How does a small helical protein hold on to a surface that is partly oily, partly charged and partly bare backbone? Nonpolar side chains benefit from being covered, while polar groups give up their water only at a cost and need a partner in return. The site we are considering, on an aminopeptidase from the FCB group of bacteria, presents all of these at once.

Here is the target: MALALAVRDYGSDSEILRKQLVRIKNEDRKKRMEFLIPALSADVKIRDAFFTSLKEEKNRSKEAWVVAALAYLHHPLRAESSGKYLPESLNLLAEIQQTGDIFFPYSWLQATFGAYQSPTAARTVRAFITKNPTYNPKLRAKILQASDDLFRAEKLVQQQAVLGKKS

And here is the starting minibinder, 83 residues long: SFHVFDVKNLDEEEVIRIIEELRRMIKEFQRGGDDEREKREILRELEELIRAVRELRRRHGDSELYRAFEELAERMYEFLKDW

Predicted structure:
């Protein structure tokens, strides 16, 4: 409940989150909560600092926590303010592949793009592919797989716009 | 090569150890420049593991743990096959 309320920006009050920290008895769950709190913040400066911290490998060691934090960061209610992280998430992918578990690049991409249905997100992916023509083809395939629903949605919107003009 | 053929002596702890070793081998394969002979060897070991876990499920019941092992091994196989 506290995490869902924080994502929805009900007053941007982290007091609910602090009270949940006091109630957490399992130290591992407490550390996970402390990691997630910045990604849930209603303050965009705090979310920006959190995302920037992920550029350092040491801050990605708990990969399941990173995936959860990214899902909160890119929650549909925050998509407009979080779209700026998409290019940087793609820039990090090669390092994510080199430094993380075999499934981490996939999880990173799914948590980053899985909630988007916007032409802007599709253009961001397309721009990255175009700018990096010699990109590792294995990773490029993973990017395209993770973006398949984005491109499908973009195509349908464009087809409806064309049909509307013809009428 | 792993000795996963003898299901009678294969317990949950040993399956976990084999999965972790195969994950490490996949990472080394990726670092080593995608050697096709190495890829085929790892795929063969994953096939052996999948068969062994399926037999464990038949012999010891269809528990959530054995189902999770099979699903993970299959995901690792498909990942590597497509890499």

Every structure and outcome that follows is a computer prediction, and no binding has been measured.

The target offers nonpolar I102 and F103, acidic D101, basic K138 and K142, and a polar stretch around Q97. From the binder's first helix, R23 pairs with D101, I26 and K27 lie against I102, and K27 and Q30 form hydrogen bonds in the Q97 region. From its third helix, L72, R75, M76 and F79 gather around F103. Its terminal W83 rests against the target's Q97, K138 and L139.

Is the K27T/Q30M variant an improvement over the starting design? No, it is predicted to be a step backward, with no dependable placement on the target. K27 reaches the backbone of the target's Q97 and G100, and Q30 hydrogen-bonds to Q97. Threonine is probably too short for the first job and methionine's side chain is poorly suited to the second, though we cannot tell which change matters.

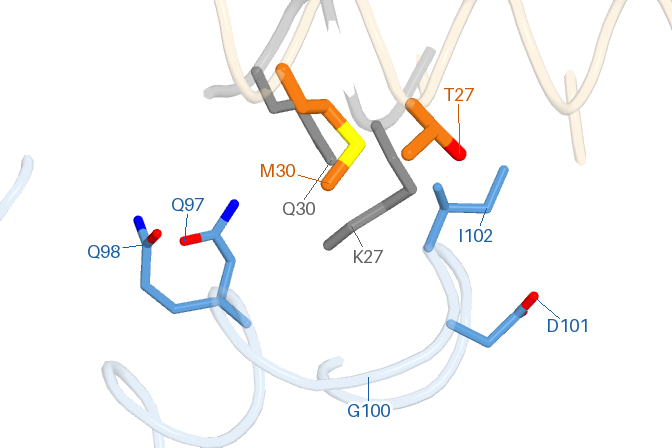
K27T/Q30M near the target's Q97, G100 and I102, with old side chains in gray, new ones in orange and target residues in blue. Dashes in these pictures mark polar contacts in a single prediction; only those that persist from model to model count as bonds in the text.

Can you say whether I26V/R75M raises binding? It doesn't; it lowers predicted binding and leaves the docking uncertain. I26 in the first helix meets the target's I102, and R75 in the third lies along F103. Valine has a carbon less to offer, and methionine lacks arginine's flat, charged end, so either contact could suffer.

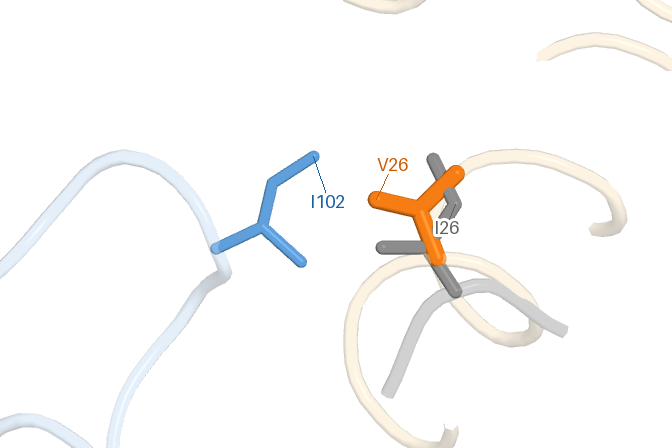
I26V beside the target's I102, overlaid on the earlier pose.

Suppose D34T/R75E were introduced: what would happen to binding? It would probably weaken, as the prediction settles on no clear arrangement. D34, in a binder loop, only grazes the target's K138. R75 seems to have more to lose, since an aromatic face such as that of the target's F103 generally suits a positive neighbor better than a negative one.

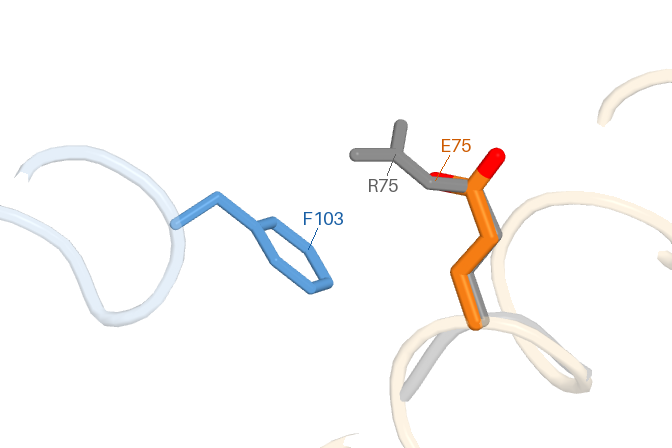
R75E beside the target's F103, overlaid on the earlier pose.

Does D34M/M76Q affect how the binder holds the target? It seems to: predicted binding weakens, and the complex is poorly defined. Besides changing the marginal D34, this round puts a polar amide where M76 meets the target's F103, plausibly a poor exchange next to an oily ring.

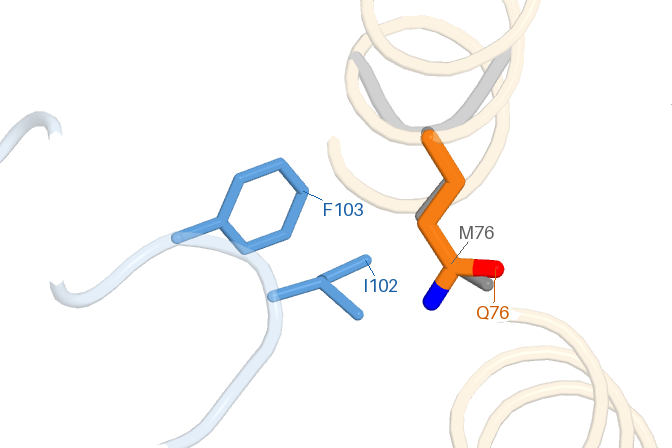
M76Q near the target's I102 and F103, overlaid on the earlier pose.

Is E38L/S63N an improvement? No, it is another computed step backward, again without a reliable placement. Neither E38 in the binder's second helix nor S63 in a loop has a lasting contact with the target, so the contacts do not explain this result.

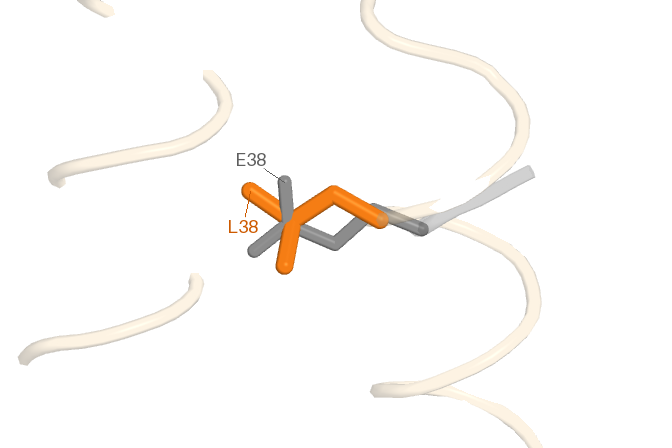
E38L, with no target residue close enough to be drawn.

Would you say Q30M/F79E raises binding? It does in the prediction, and this variant becomes the running best. F79 lay against the target's I102 and F103; E79 keeps the F103 contact and forms a salt bridge with K142, which the binder's W83 now touches too. Where Q30 hydrogen-bonded to the target's Q97, M30 does so through its backbone and also leans on I102. K27, meanwhile, loses its hydrogen bonds to the target backbone.

The pair may work as a division of labor, with methionine taking over some coverage of I102 while glutamate answers a positive charge. Neither mutation is tested alone, but Q30M also appeared in the first round, so it evidently depends on its company.

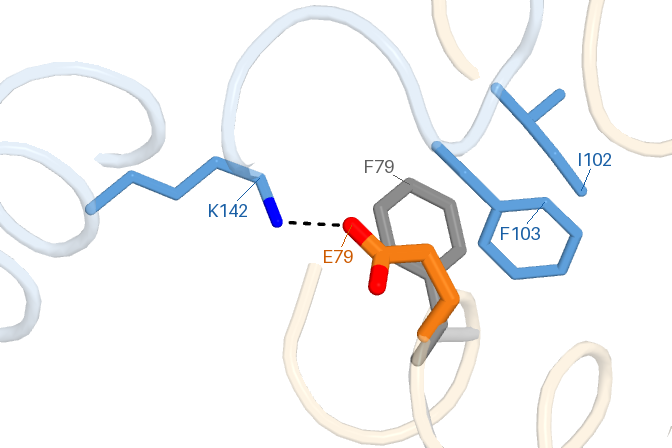
F79E among the target's I102, F103 and K142.

Suppose we add M76W/E79D to this design. What happens? Binding would probably weaken sharply, and no convincing complex emerges. Tryptophan may be too bulky for the place M76 occupies against the target's F103. Aspartate keeps the charge of E79 but is a carbon shorter, so it may struggle to both touch F103 and reach K142.

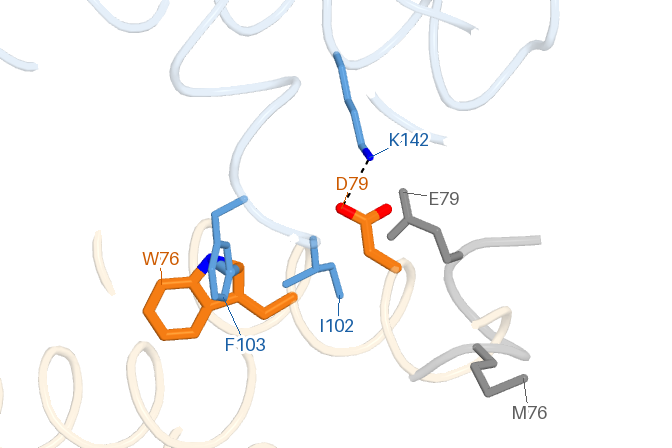
M76W/E79D near the target's I102, F103 and K142.

Does R31F/E79M make a difference? It seems to: predicted binding falls steeply, and the binder's position becomes doubtful. R31, in the first helix, only brushes the target's Q97 and Q98. Methionine at 79 could in principle still cover the target's F103, but it cannot form the salt bridge with K142, which is a likely cost.

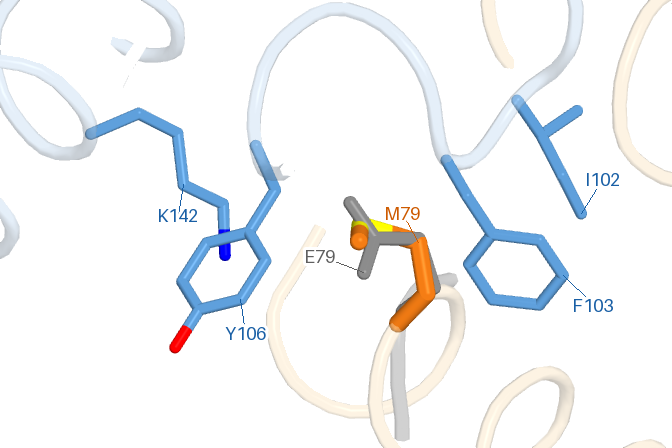
E79M near the target's I102, F103, Y106 and K142.

Is R31L/R75V an improvement over the running best? No, it is predicted to be a long step backward, with the docking unresolved. R31 has little contact to lose, whereas R75 lies along the target's F103. Valine is short and less comfortable in a helix, so I suspect position 75, although the pairing prevents a firm verdict.

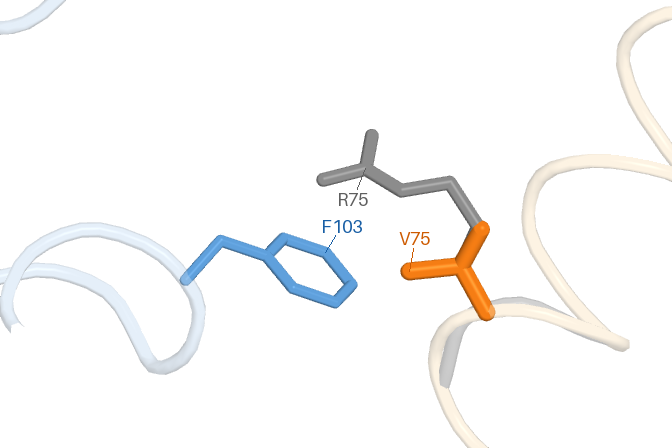
R75V beside the target's F103, overlaid on the earlier pose.

Can you tell whether I16E/L65I raises binding? It does, according to the model, and both mutations are carried forward. Neither old residue had a consistent target contact. Now E16, in the first helix, touches the target's A4 and forms a salt bridge with R8, while I65, in the third, meets V7. The binder's M76 also picks up the target's I102. An added charge pair and nonpolar contact near the target's N-terminus could account for the gain, but we cannot divide the credit.

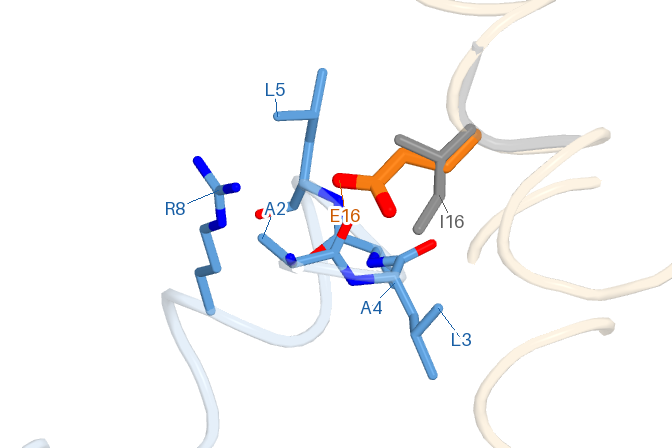
I16E near target residues A2 through L5 and R8, with the old binder overlaid on the new pose.

What would happen if E20L/R75A were introduced next? Binding would probably drop a great deal, and the model cannot place the binder with any assurance. E20, in the first helix, holds nothing on the target. Alanine at 75, however, removes nearly all of the side chain that lies against the target's F103, presumably leaving the ring less covered.

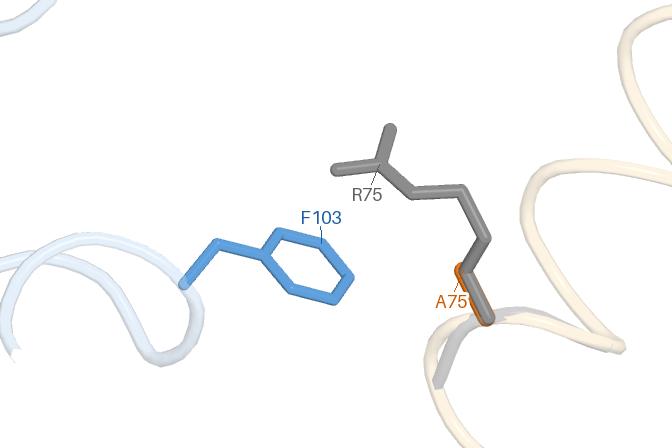
R75A beside the target's F103, overlaid on the earlier pose.

Does M30A/F69Y affect binding? It appears to: predicted binding is much weaker, with no well-defined complex. Alanine retains the backbone through which M30 bonds to the target's Q97, but probably cannot reach I102. F69, in the third helix, has no regular target contact, so any harm from its new hydroxyl may be indirect.

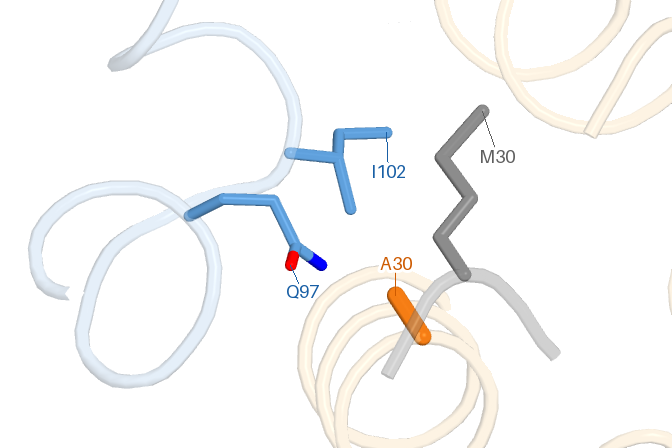
M30A near the target's Q97 and I102.

Is R31Y/M76N an improvement? No, the computed result is far worse, and the binding arrangement is uncertain. In the current running best, R31 lies against the target's Q98 and hydrogen-bonds with it, while M76 touches both I102 and F103. Tyrosine may fit poorly in place of arginine, and asparagine is short and polar for so oily a neighborhood.

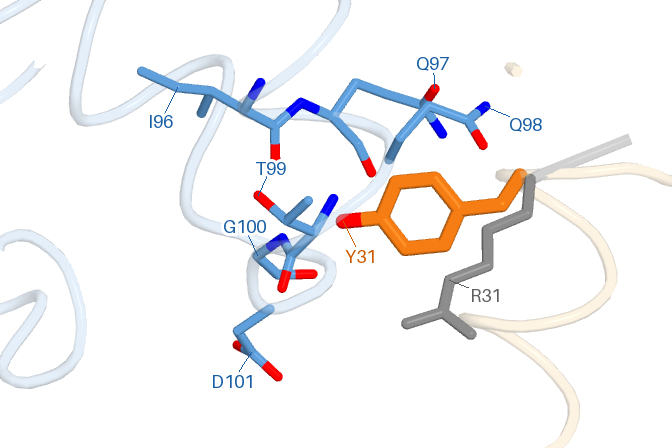
R31Y near target residues I96 through D101, overlaid on the earlier pose.

Would E45I/F69Y raise binding? It wouldn't; it greatly lowers predicted binding and yields no trustworthy placement. Neither E45, in the second helix, nor F69 keeps up a contact with the target, so the interface offers no explanation. F69Y has now been in two losing pairs, which may point to a role for phenylalanine in the binder's own structure.

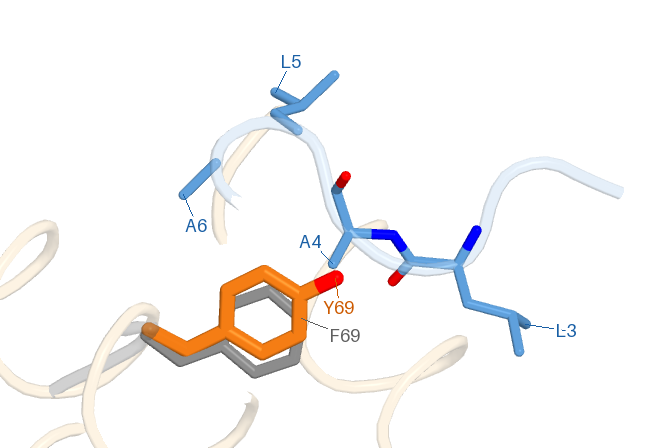
F69Y near target residues L3 through A6, overlaid on the earlier pose.

Suppose R75Q/E79K were introduced. What would you expect? Binding would probably become much weaker, and the model finds no secure way to dock the variant. Both original residues touch the target's F103. Glutamine gives up arginine's charge and some of its reach, while lysine turns the salt bridge with the target's K142 into a likely repulsion.

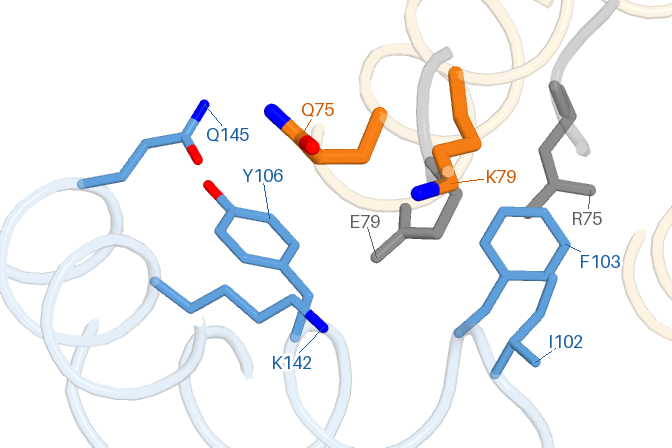
R75Q/E79K near the target's I102, F103, Y106, K142 and Q145.

Tell me, does R31E/F69L affect binding? It seems to: predicted binding weakens greatly, and the binder shifts on the target. E31 only skims the target's Q98, where R31 made close contact and hydrogen bonds, and L69, like F69, has no consistent contact. M30 loses its backbone bond to the target's Q97, and M76 loses I102. K27 gains hydrogen bonds to the backbone of the target's Q97, Q98 and G100, but these apparently do not compensate.

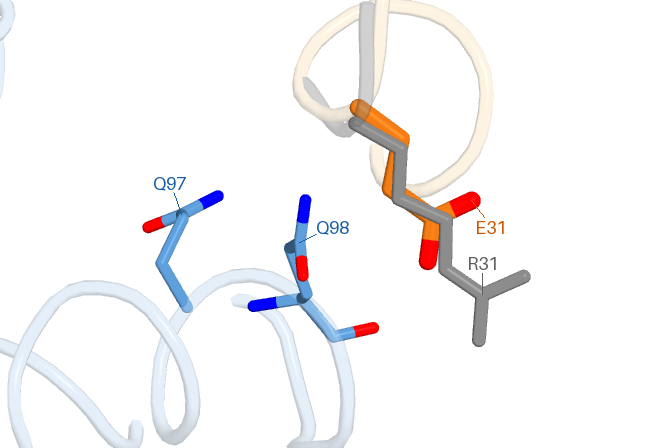
R31E beside the target's Q97 and Q98.

Is E20S/R31I an improvement over the running best? Yes, it is a predicted improvement, and both mutations are kept. S20, like E20, makes no sustained target contact. I31 gives up the hydrogen bonds of R31 but still rests against the target's Q98. M76 loses the target's I102, and K27 gains bonds to the backbone of Q97, Q98 and G100.

Those K27 bonds also appeared in the previous round, so they cannot be the whole story. Here they come with the Q98 contact and the backbone bond of M30 intact, which may be the difference, though E20S could contribute as well.

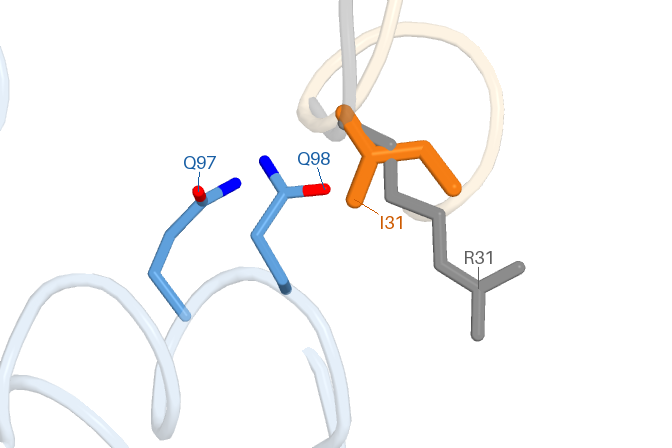
R31I beside the target's Q97 and Q98.

That variant is the best overall. It carries I16E/E20S/Q30M/R31I/L65I/F79E and is predicted to bind far better than the starting design, through a confidently modelled interface.

Its sequence is: SFHVFDVKNLDEEEVERIISELRRMIKEFMIGGDDEREKREILRELEELIRAVRELRRRHGDSEIYRAFEELAERMYEELKDW

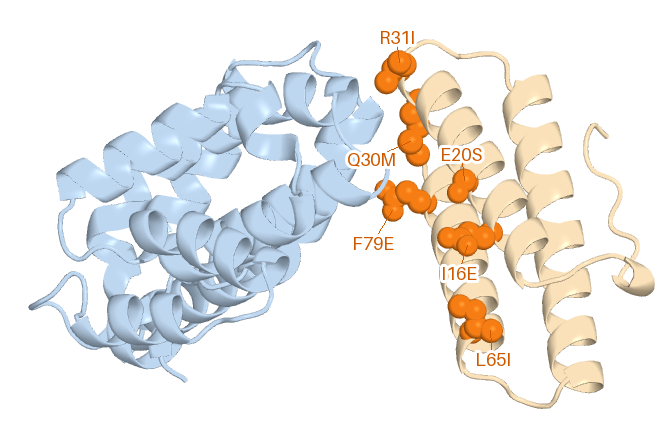
The final complex, with the target in pale blue, the binder in pale orange and the side chains that differ from the start as orange spheres.

So what does this target want? The predictions favor covering its I102 and F103 with long or nonpolar side chains: the binder's I26, K27 and M30 at I102, and L72, R75 and M76 at F103. Around that center they favor matched polar partners, with R23 for the target's D101, K27 for the backbone of Q97, Q98 and G100, and a glutamate at 79 long enough to reach K142. At the edges, I31 rests on the target's Q98, and the broad ring of W83 lies against Q97, K138, L139 and K142. E16 and I65 arrived with a gain, but their contacts are not part of the final modelled interface, so treat them as less certain.

The predictions disfavor shortening the side chains at 26, 27 or 30, replacing R75, putting a polar or very bulky residue at 76, and shortening, neutralizing or reversing the acid at 79. They also suggest leaving F69 alone, although it has no steady hold on the target. Since every round changed two residues, each of these preferences is an inference from pairs.